The surface this binder covers has two neighbouring parts: an exposed strand, whose backbone is free to pair with another strand, and a largely hydrophobic patch where a sheet meets a helix. It belongs to a YbjN domain-containing protein from Myxococcia, and the binder is a 90-residue minibinder.

Target sequence: MSEVAPGTWVLHDSSWGGAQIVVQHTDPLVVFRCKLFDLPDLEASNEAALFRKMLQLNGSDMVQGAYALEDSAVVVVEVLQSENLDENEFLAAVDSLTLAIVEHHDVLSELLS

Starting binder: SNSFEELLAFLIFFRLLQAADKKGYDELYVSFPNKDGKTYTEIDIEIEGDKIQLRIITRDKNGNVIKEEEKEFSSFEEAKEFMEEFIKNQ

Structure prediction before any mutation:
């Protein structure tokens, strides 16, 4: 296990196929992150198609959070305020990332081939 | 007093216990750094029939096991109460 910074939790679930949700508290925010896959070298047109699809999903299918690029990886990020964070908000965030991991991942990964 | 980090850890564990209680998961686990800055905790949650089993491992930064304990509960509420107290002491 690689070391985890203070204020960081790593969640695992067998249904996530090896993916993990990283929860990080940095006042005033709590950030949920999941790396879906490393971005391979793609032709410009294929890369544009992938990014267009990510933007479309952000606009239409993501209840909370968004697909994003971090360095050379496609990730899902959701940001909550730490003030007055409650159970329902937390559970909704985890459920939103779970949806991205389980149901949207295949759509995006098909654009990589 | 409870810090926000303790509240967040509780919410994470509560989500994991709820997911395990709903069935359909073989194994759930979480890892997080302890307040001492030198160790981290791993908690493995399994559901078998009516039993909830927790395996709690403390490791140093190199991954060596420092402490290991196993707990078994016959209800979600018992497991939840245990985790609330456990988190406060980490």
């Amino acid at each position: 296990m690689s070391e985890v910074a203070p204020g960081t939790w790593v969640l695992h679930d067998s249904s996530w196929g090896g993916a993990q949700i990283v929860v990080q508290h940095t006042d005033p925010l709590v950030v949920f992150r999941c790396k879906l896959f490393d971005l391979p070298d793609l032709e410009a047109s294929n890369e544009a198609a992938l990014f267009r699809k990510m933007l479309q999903l952000n606009g239409s299918d993501m209840v909370q959070g968004a697909y994003a690029l971090e360095d050379s990886a496609v990730v899902v990020v959701e940001v909550l305020q730490s003030e007055n964070l409650d159970e329902n908000e937390f559970l909704a965030a985890v459920d939103s990332l779970t949806l991205a991991i389980v149901e949207h991942h295949d759509v995006l990964s098909e654009l990589l081939s | 007093s409870n810090s926000f980090e303790e509240l967040l850890a509780f919410l994470i564990f509560f989500r994991l216990l709820q997911a395990a209680d709903k069935k359909g998961y073989d194994e759930l686990y979480v890892s997080f750094p302890n307040k001492d800055g030198k160790t981290y905790t791993e908690i493995d949650i399994e559901i078998e029939g009516d039993k909830i089993q927790l395996r709690i491992i403390t490791r140093d930064k190199n991954g060596n096991v420092i402490k290991e304990e196993e707990k078994e509960f016959s209800s979600f509420e018992e497991a939840k109460e245990f985790m609330e107290e456990f988190i406060k002491n980490q």

In the starting model, the binder's first helix lay across the patch. Its Phe4, Leu8, Leu11 and Ile12 met target residues including Trp9, Val30 and Phe90. The binder's first strand ran beside the target's, with backbone hydrogen bonds from binder Tyr29 and Ser31 to target His12 and Val10. All structures and outcomes here were computed, and none was confirmed by experiment. Each mutant was made from the running best, initially the starting design, and compared with it.

The first mutant, I12L with E42D, left predicted binding unchanged. Binder Ile12 had nestled among target Trp9, Leu11, Val23 and Phe90, whereas leucine found no lasting partner. On the binder's second strand, aspartate lost the glutamate's faint touch on target Met1. The contacts do not explain why losing so much packing was tolerated. Neither substitution was kept.

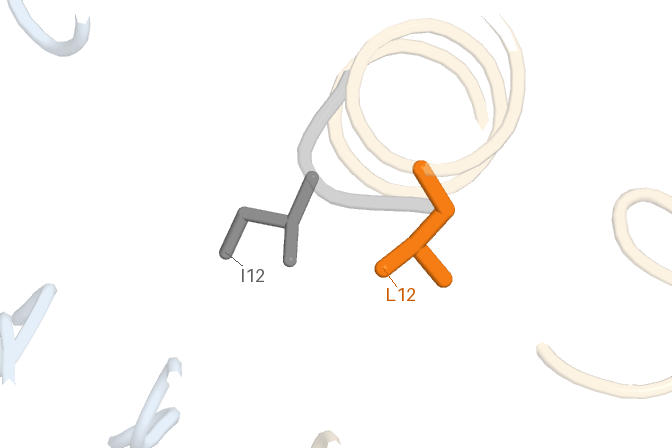
I12L, with the old binder overlaid on the new pose, the old side chain in gray and the new in orange; target residues, blue elsewhere, are too distant to appear. Each close-up shows one of several predicted models, with close polar atoms joined by dashes; the description keeps to bonds found in a majority of the models.

Q18M with S31R scored below the running best. Binder Gln18 had only grazed target Glu87, while Ser31 sat in the paired strand opposite target Val10. The mutant could not be placed reliably on the target. A long, charged arginine may have disturbed the pairing, but its effect cannot be separated from the methionine's.

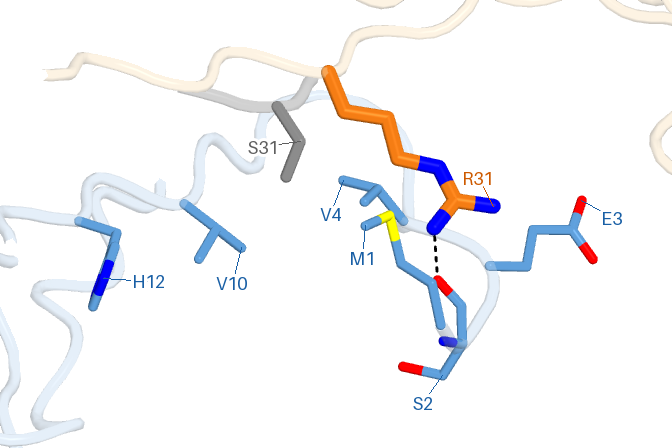
S31R with nearby target residues, including Glu3, Val4, Val10 and His12.

Predicted binding was probably weaker with L11P and I12L. Both original helix residues had touched target Phe90, and no dependable arrangement emerged for their replacements. Since I12L had been tolerated before, suspicion falls on proline, which lacks the backbone hydrogen bond donor that the middle of a helix needs.

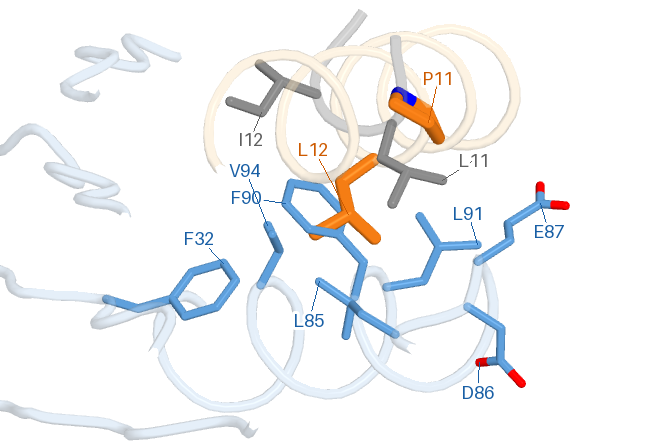
L11P and I12L laid onto the earlier pose, near target Leu85, Glu87, Phe90 and Leu91.

The modelled interaction got weaker with F4Y and D26Q. Binder Phe4, early in the helix, had rested against target His25, Val30, Ser82 and Leu85, while Asp26 on the strand merely skimmed target Ser14. The new contacts were too uncertain to read. Tyrosine adds a hydroxyl to the ring, which could be costly if buried without a partner.

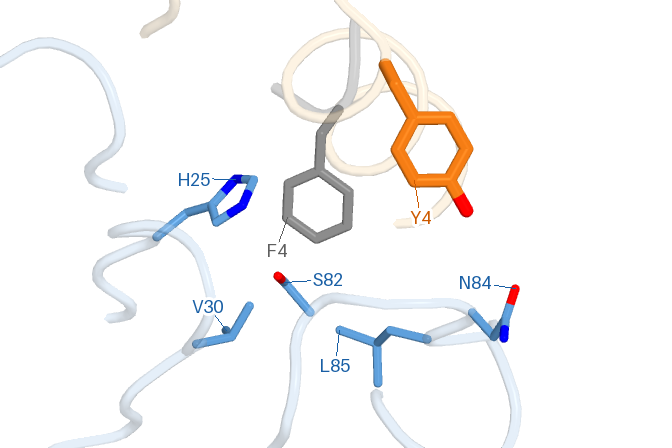
F4Y beside target His25, Val30, Ser82, Asn84 and Leu85.

F14K with K61V scored about level with the running best. In the binder's helix, Phe14 had leaned on target Glu87, and the lysine only brushed target Leu91, forming no salt bridge with the glutamate. Binder loop position 61 stayed marginally in touch with target Glu3. Neither original side chain seemed essential here.

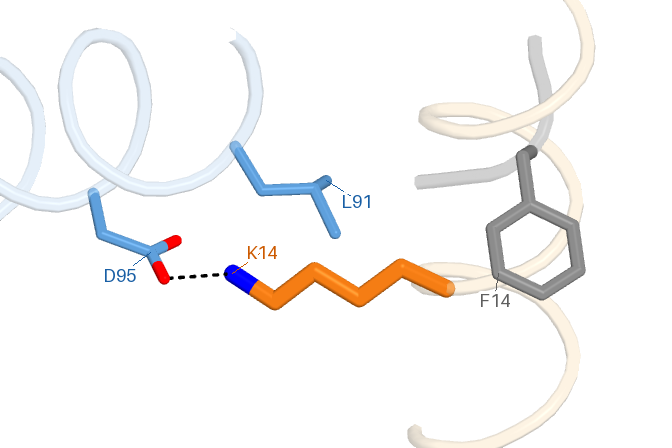
F14K near target Leu91 and Asp95, with the old binder overlaid on the new pose.

The mutant carrying I12G and F32L was predicted to bind more weakly. Binder Ile12 and Phe32 had approached target Trp9 from the helix and strand respectively, and the mutant had no convincing placement. Glycine removes a side chain and loosens a helix, while leucine gives up an aromatic ring, so either could have undermined packing around the tryptophan.

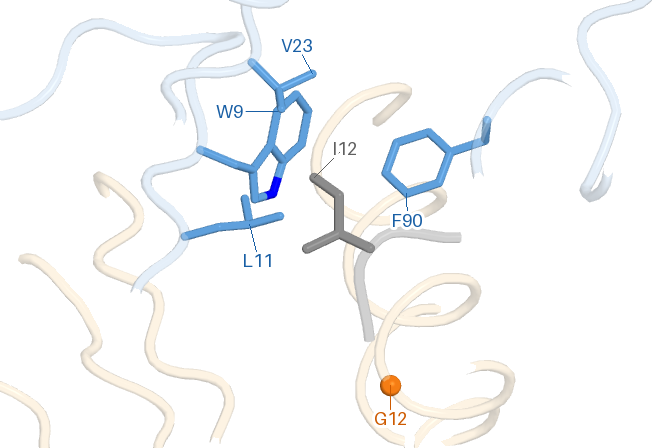
I12G laid onto the earlier pose, among target Trp9, Leu11, Val23 and Phe90.

I12P together with P33F reduced predicted binding. Binder Ile12 had faced the hydrophobic patch, and Pro33, on the first strand, had lain against target Val4 and Pro6. Where the replacements would sit remained unresolved. A proline within the helix is a plausible cause, though the bulky phenylalanine may have contributed.

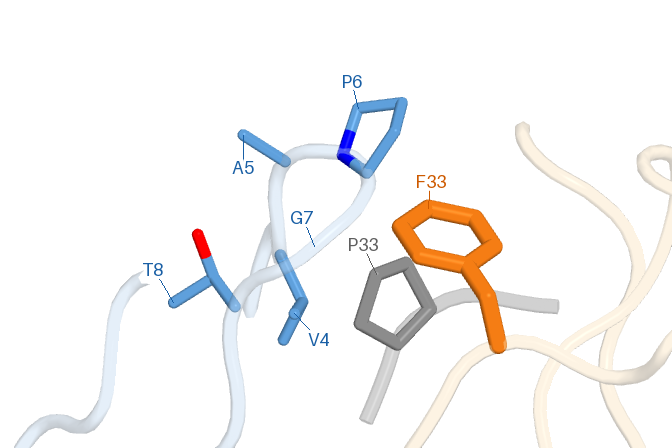
P33F alongside the target stretch from Val4 to Thr8.

With I12S and F14S, predicted binding was weaker. Small polar side chains replaced the binder's hydrophobic ones facing target Trp9, Phe90 and Glu87, and the model gave no trustworthy complex. Position 14 had already accepted lysine, which suggests that serine at position 12 was the greater problem.

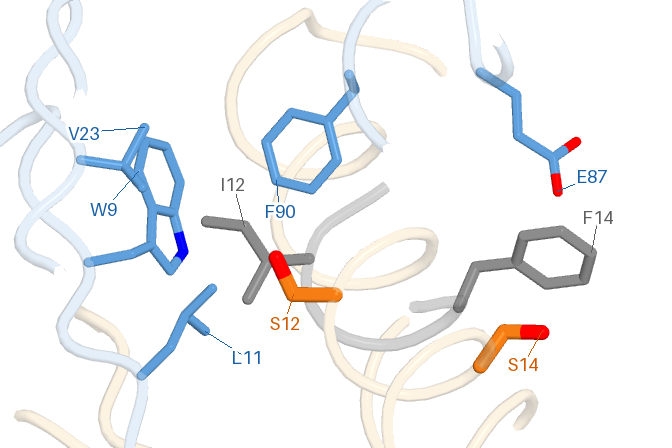
I12S and F14S with target Trp9, Leu11, Val23, Glu87 and Phe90.

A9F with D26Q made no appreciable difference to predicted binding. Binder Ala9 had touched target Trp9, but the larger ring held no consistent contact, and Gln26 stayed at the fringe of target Asp13 and Ser14. Elsewhere, binder Phe10 reached target Leu91 as binder Phe4 left target Val30. The tolerance of D26Q here points toward F4Y as the trouble in their earlier pairing.

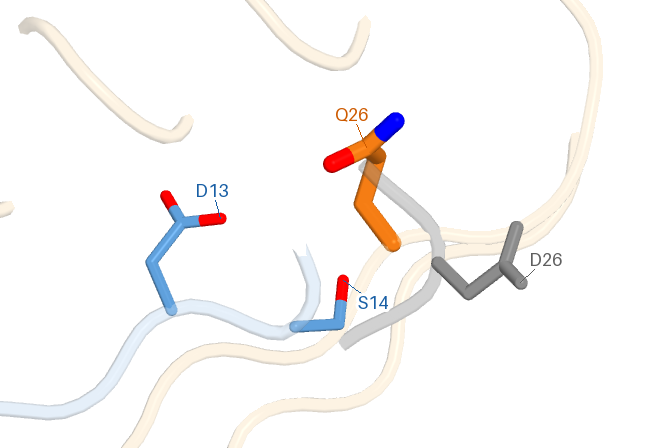
D26Q next to target Asp13 and Ser14.

Combining I12W and F14K left the modelled interaction about as strong as before. The binder's new tryptophan kept target Leu11 and reached Val94, giving up isoleucine's contacts with target Trp9, Val23 and Phe90. Binder Lys14 only grazed target Glu87. Position 12 apparently had room for a much larger hydrophobic group, but the starting design remained the running best.

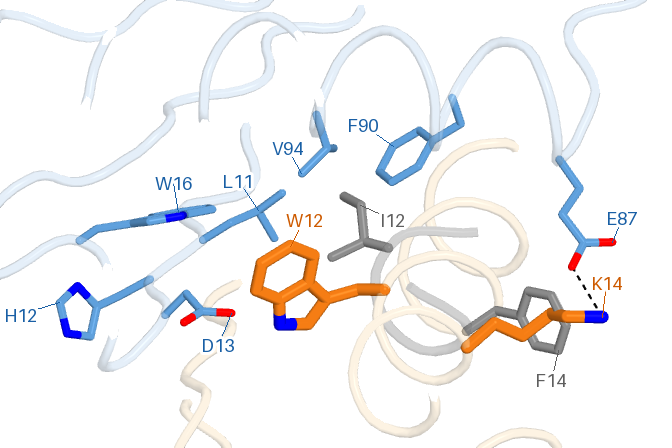
I12W and F14K with target residues including Leu11, Trp16, Glu87, Phe90 and Val94.

A9I with Y25H scored far above the running best. Surprisingly, neither new residue held a stable contact, although binder Ala9 had touched target Trp9 and binder Tyr25, on the first strand, had met target Asp13 and Ser15. The gains came elsewhere along the helix, where binder Phe4 reached target Phe90, binder Leu8 reached target Leu11, and binder Phe10 reached target Leu91. The pair may have helped indirectly by seating the helix better on the hydrophobic patch. Neither can be credited alone, and both were carried forward.

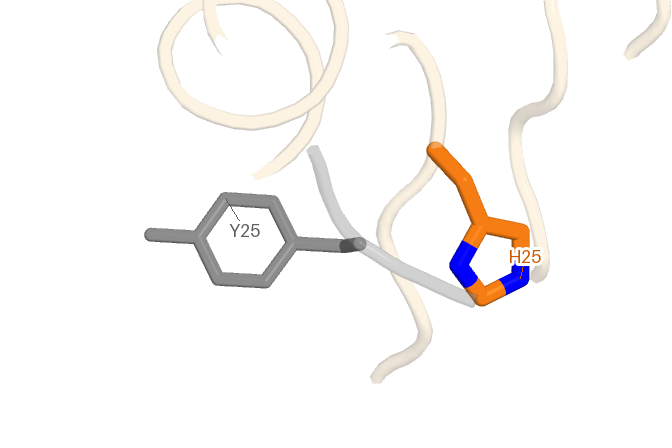
Y25H, with the old binder overlaid on the new pose and no target residue near enough to draw.

Against this new running best, F4T with L7I was predicted to bind more weakly. Binder Phe4 had been surrounded by target Trp9, Val23, His25, Val30 and Phe90, of which threonine retained only His25. Binder Leu7 had covered target Leu85, Asp86, Glu87 and Phe90, whereas isoleucine scarcely reached Leu85, and the binder shifted. Both replacements branch close to the backbone and probably filled these spaces less well.

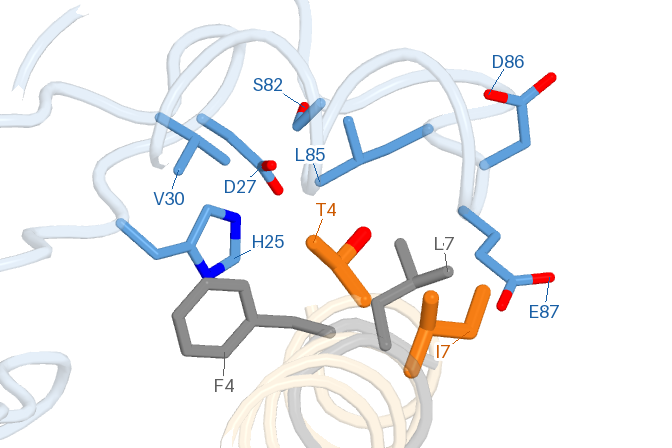
F4T and L7I with target residues including His25, Val30, Leu85 and Glu87.

Predicted binding fell sharply with F10L and P33M. Binder Phe10 had spanned target Glu87 and Leu91, but leucine held neither, and binder Phe4 and Leu7 also lost some packing. On the strand, methionine extended proline's contact with target Val4 to Ala5 and Pro6. Extra contact at that edge apparently could not offset a looser helix.

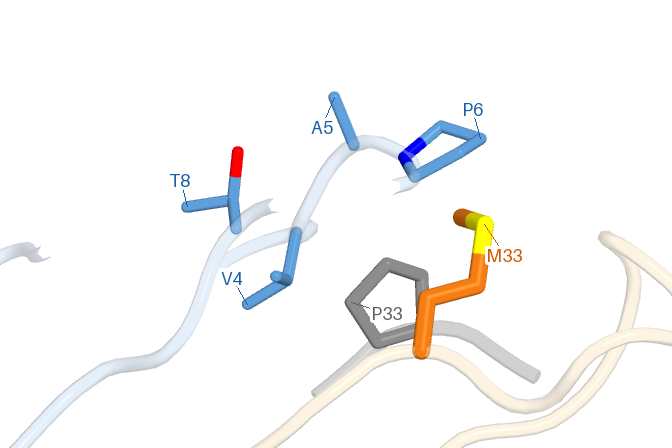
P33M beside target Val4, Ala5, Pro6 and Thr8.

F4Y with K61R scored far below the running best. The tyrosine lost the hydrophobic surroundings of binder Phe4, keeping just a glancing contact with target His25, and the binder moved. In the binder's loop, Arg61 exchanged lysine's contact with target Ser2 for a salt bridge to Glu3. That ordinarily favorable pairing did not rescue the mutant, strengthening the inference that a hydroxyl is unwelcome at position 4.

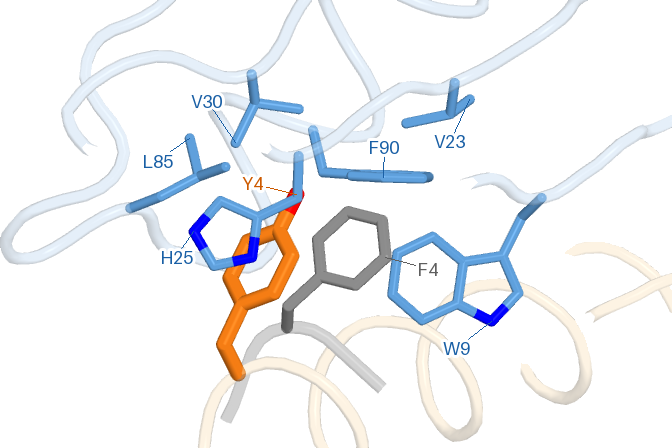
F4Y with target Trp9, Val23, His25, Val30, Leu85 and Phe90.

The modelled interaction got much weaker with F4T and L8F. Binder Thr4 made none of the contacts the ring had made. Binder Leu8 had sat against target Trp9, Leu11 and Phe90, but in the shifted complex its replacement lay by target Leu85 and Asp86, which binder Leu7 had left. An aromatic ring one helical turn along seemed a poor substitute for the one at position 4.

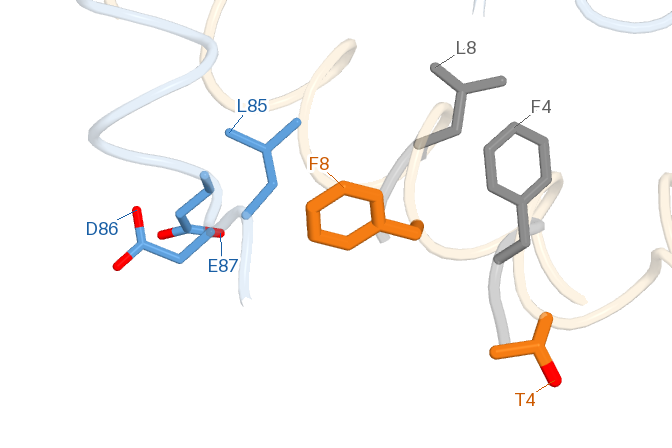
F4T and L8F near target Leu85, Asp86 and Glu87, with the old binder overlaid on the new pose.

L28A and Y29F together reduced predicted binding. Locally, little changed: binder position 28 still skimmed target His12 and Asp13, and binder Phe29 kept tyrosine's backbone hydrogen bond and packing with His12 while adding target Val10. The binder as a whole shifted, however, drawing its Phe4 away from target Trp9, Val23 and Phe90. These strand side chains may influence how the helix sits, though the cause of the decline is unclear.

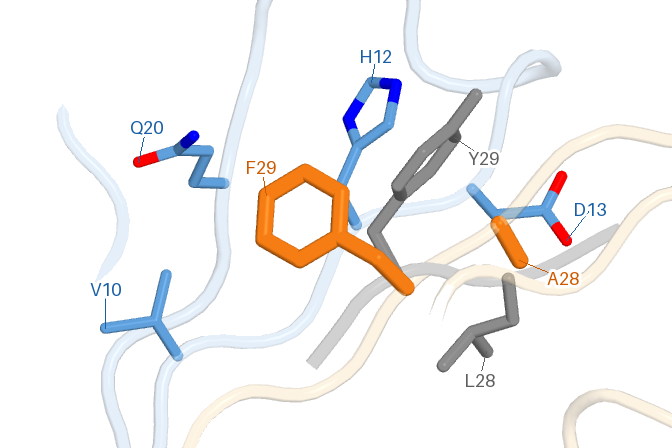
L28A and Y29F with target Val10, His12, Asp13 and Gln20.

N2Q with F10Y improved predicted binding. Binder position 2, in a loop, had no persistent target contact before or after. At position 10, tyrosine gave up phenylalanine's contact with target Leu91 but stayed against Glu87 and formed a hydrogen bond to it. A hydroxyl suits a carboxylate neighbour, making this the likelier contributor, although it was not tested alone. The binder also shifted, bringing its Ile9 onto target Trp9 and its Leu11 onto target Leu85 and Asp86. Binder Phe4 again left target Trp9, Val23 and Phe90, so that loss need not be harmful in itself. This mutant became the running best.

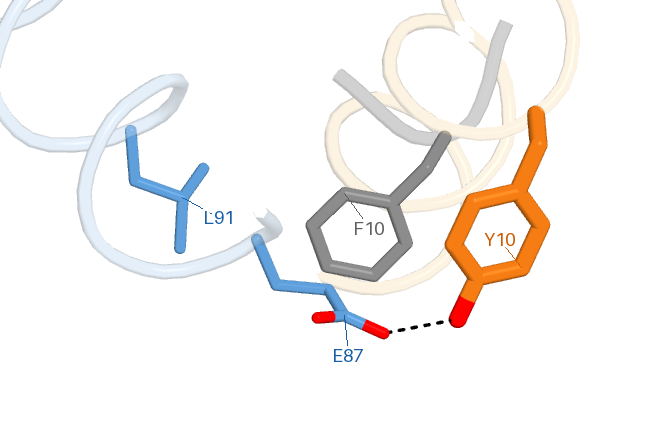
F10Y beside target Glu87 and Leu91.

The E5R and Y29K mutant was predicted to bind far more weakly. Binder Arg5 touched target Trp9 as the glutamate had, and binder Lys29 preserved the packing and backbone hydrogen bond with target His12, so the local contacts explain little. Elsewhere, binder Ile9 and Val30 lost target Trp9 and binder Arg15 lost target Phe90, while binder Glu27 gained backbone bonding to target Ser14. The added positive charge or the missing aromatic ring may have unsettled the packing.

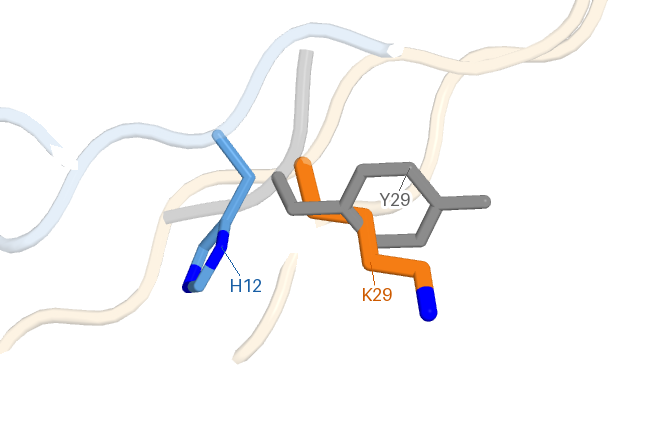
Y29K next to target His12.

I12A with S31A greatly reduced predicted binding. Binder Ile12 had rested on target Trp9, which alanine did not reach, whereas binder Ala31 kept serine's backbone hydrogen bond to target Val10. As the binder shifted, its Leu11 left target Leu85 and Asp86, and its Arg15 left target Phe90. Lost bulk at position 12 would fit the glycine and serine results, though a role for S31A cannot be excluded.

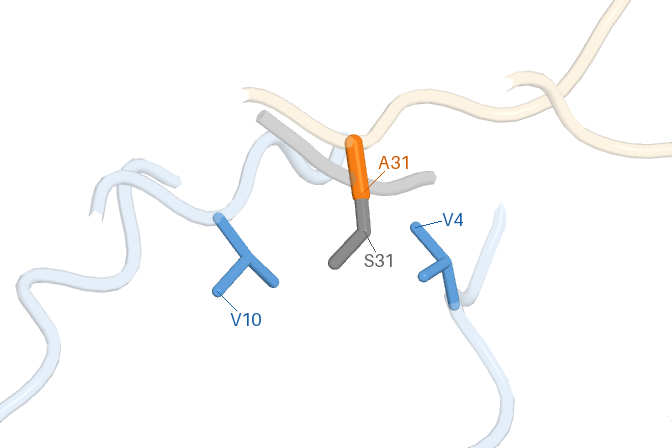
S31A with target Val4 and Val10.

The overall best design carried A9I and Y25H together with N2Q and F10Y. It was predicted to bind far more tightly than the start, and its interface was modelled with confidence.

Final binder: SQSFEELLIYLIFFRLLQAADKKGHDELYVSFPNKDGKTYTEIDIEIEGDKIQLRIITRDKNGNVIKEEEKEFSSFEEAKEFMEEFIKNQ

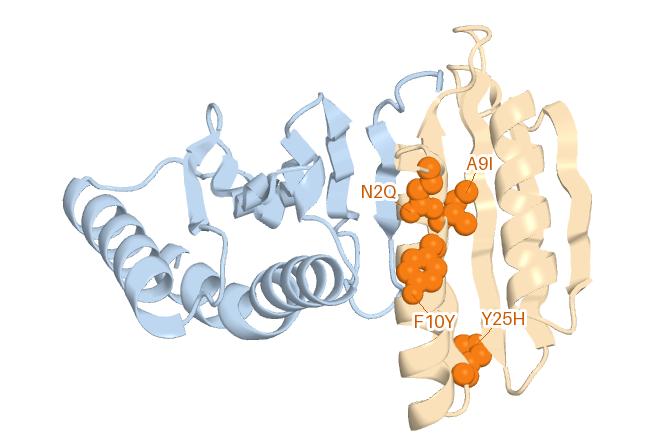
The final complex, with the target in pale blue, the binder in pale orange and side chains that differ from the start as orange spheres.

For this target, the predictions favor a helix that covers Trp9 and Phe90 with hydrophobic side chains. On the binder, that means phenylalanine at position 4, leucines at 7, 8 and 11, and a substantial hydrophobic residue at 12, where leucine and tryptophan were tolerated in place of isoleucine in the starting design. Position 10 appears to want an aromatic ring, preferably a tyrosine able to hydrogen bond with target Glu87. Binder Ile9 and His25 were favored as a pair, possibly for how they seat the helix. Alongside it, binder positions 29 and 31 should keep their backbone pairing with target His12 and Val10, with tyrosine and serine the best-supported choices.

Because the substitutions came in pairs, the cautions are inferences too. The predictions argue against proline within the helix, small residues at position 12, threonine or tyrosine at position 4, and giving up packing on the central patch for new contacts at its edge.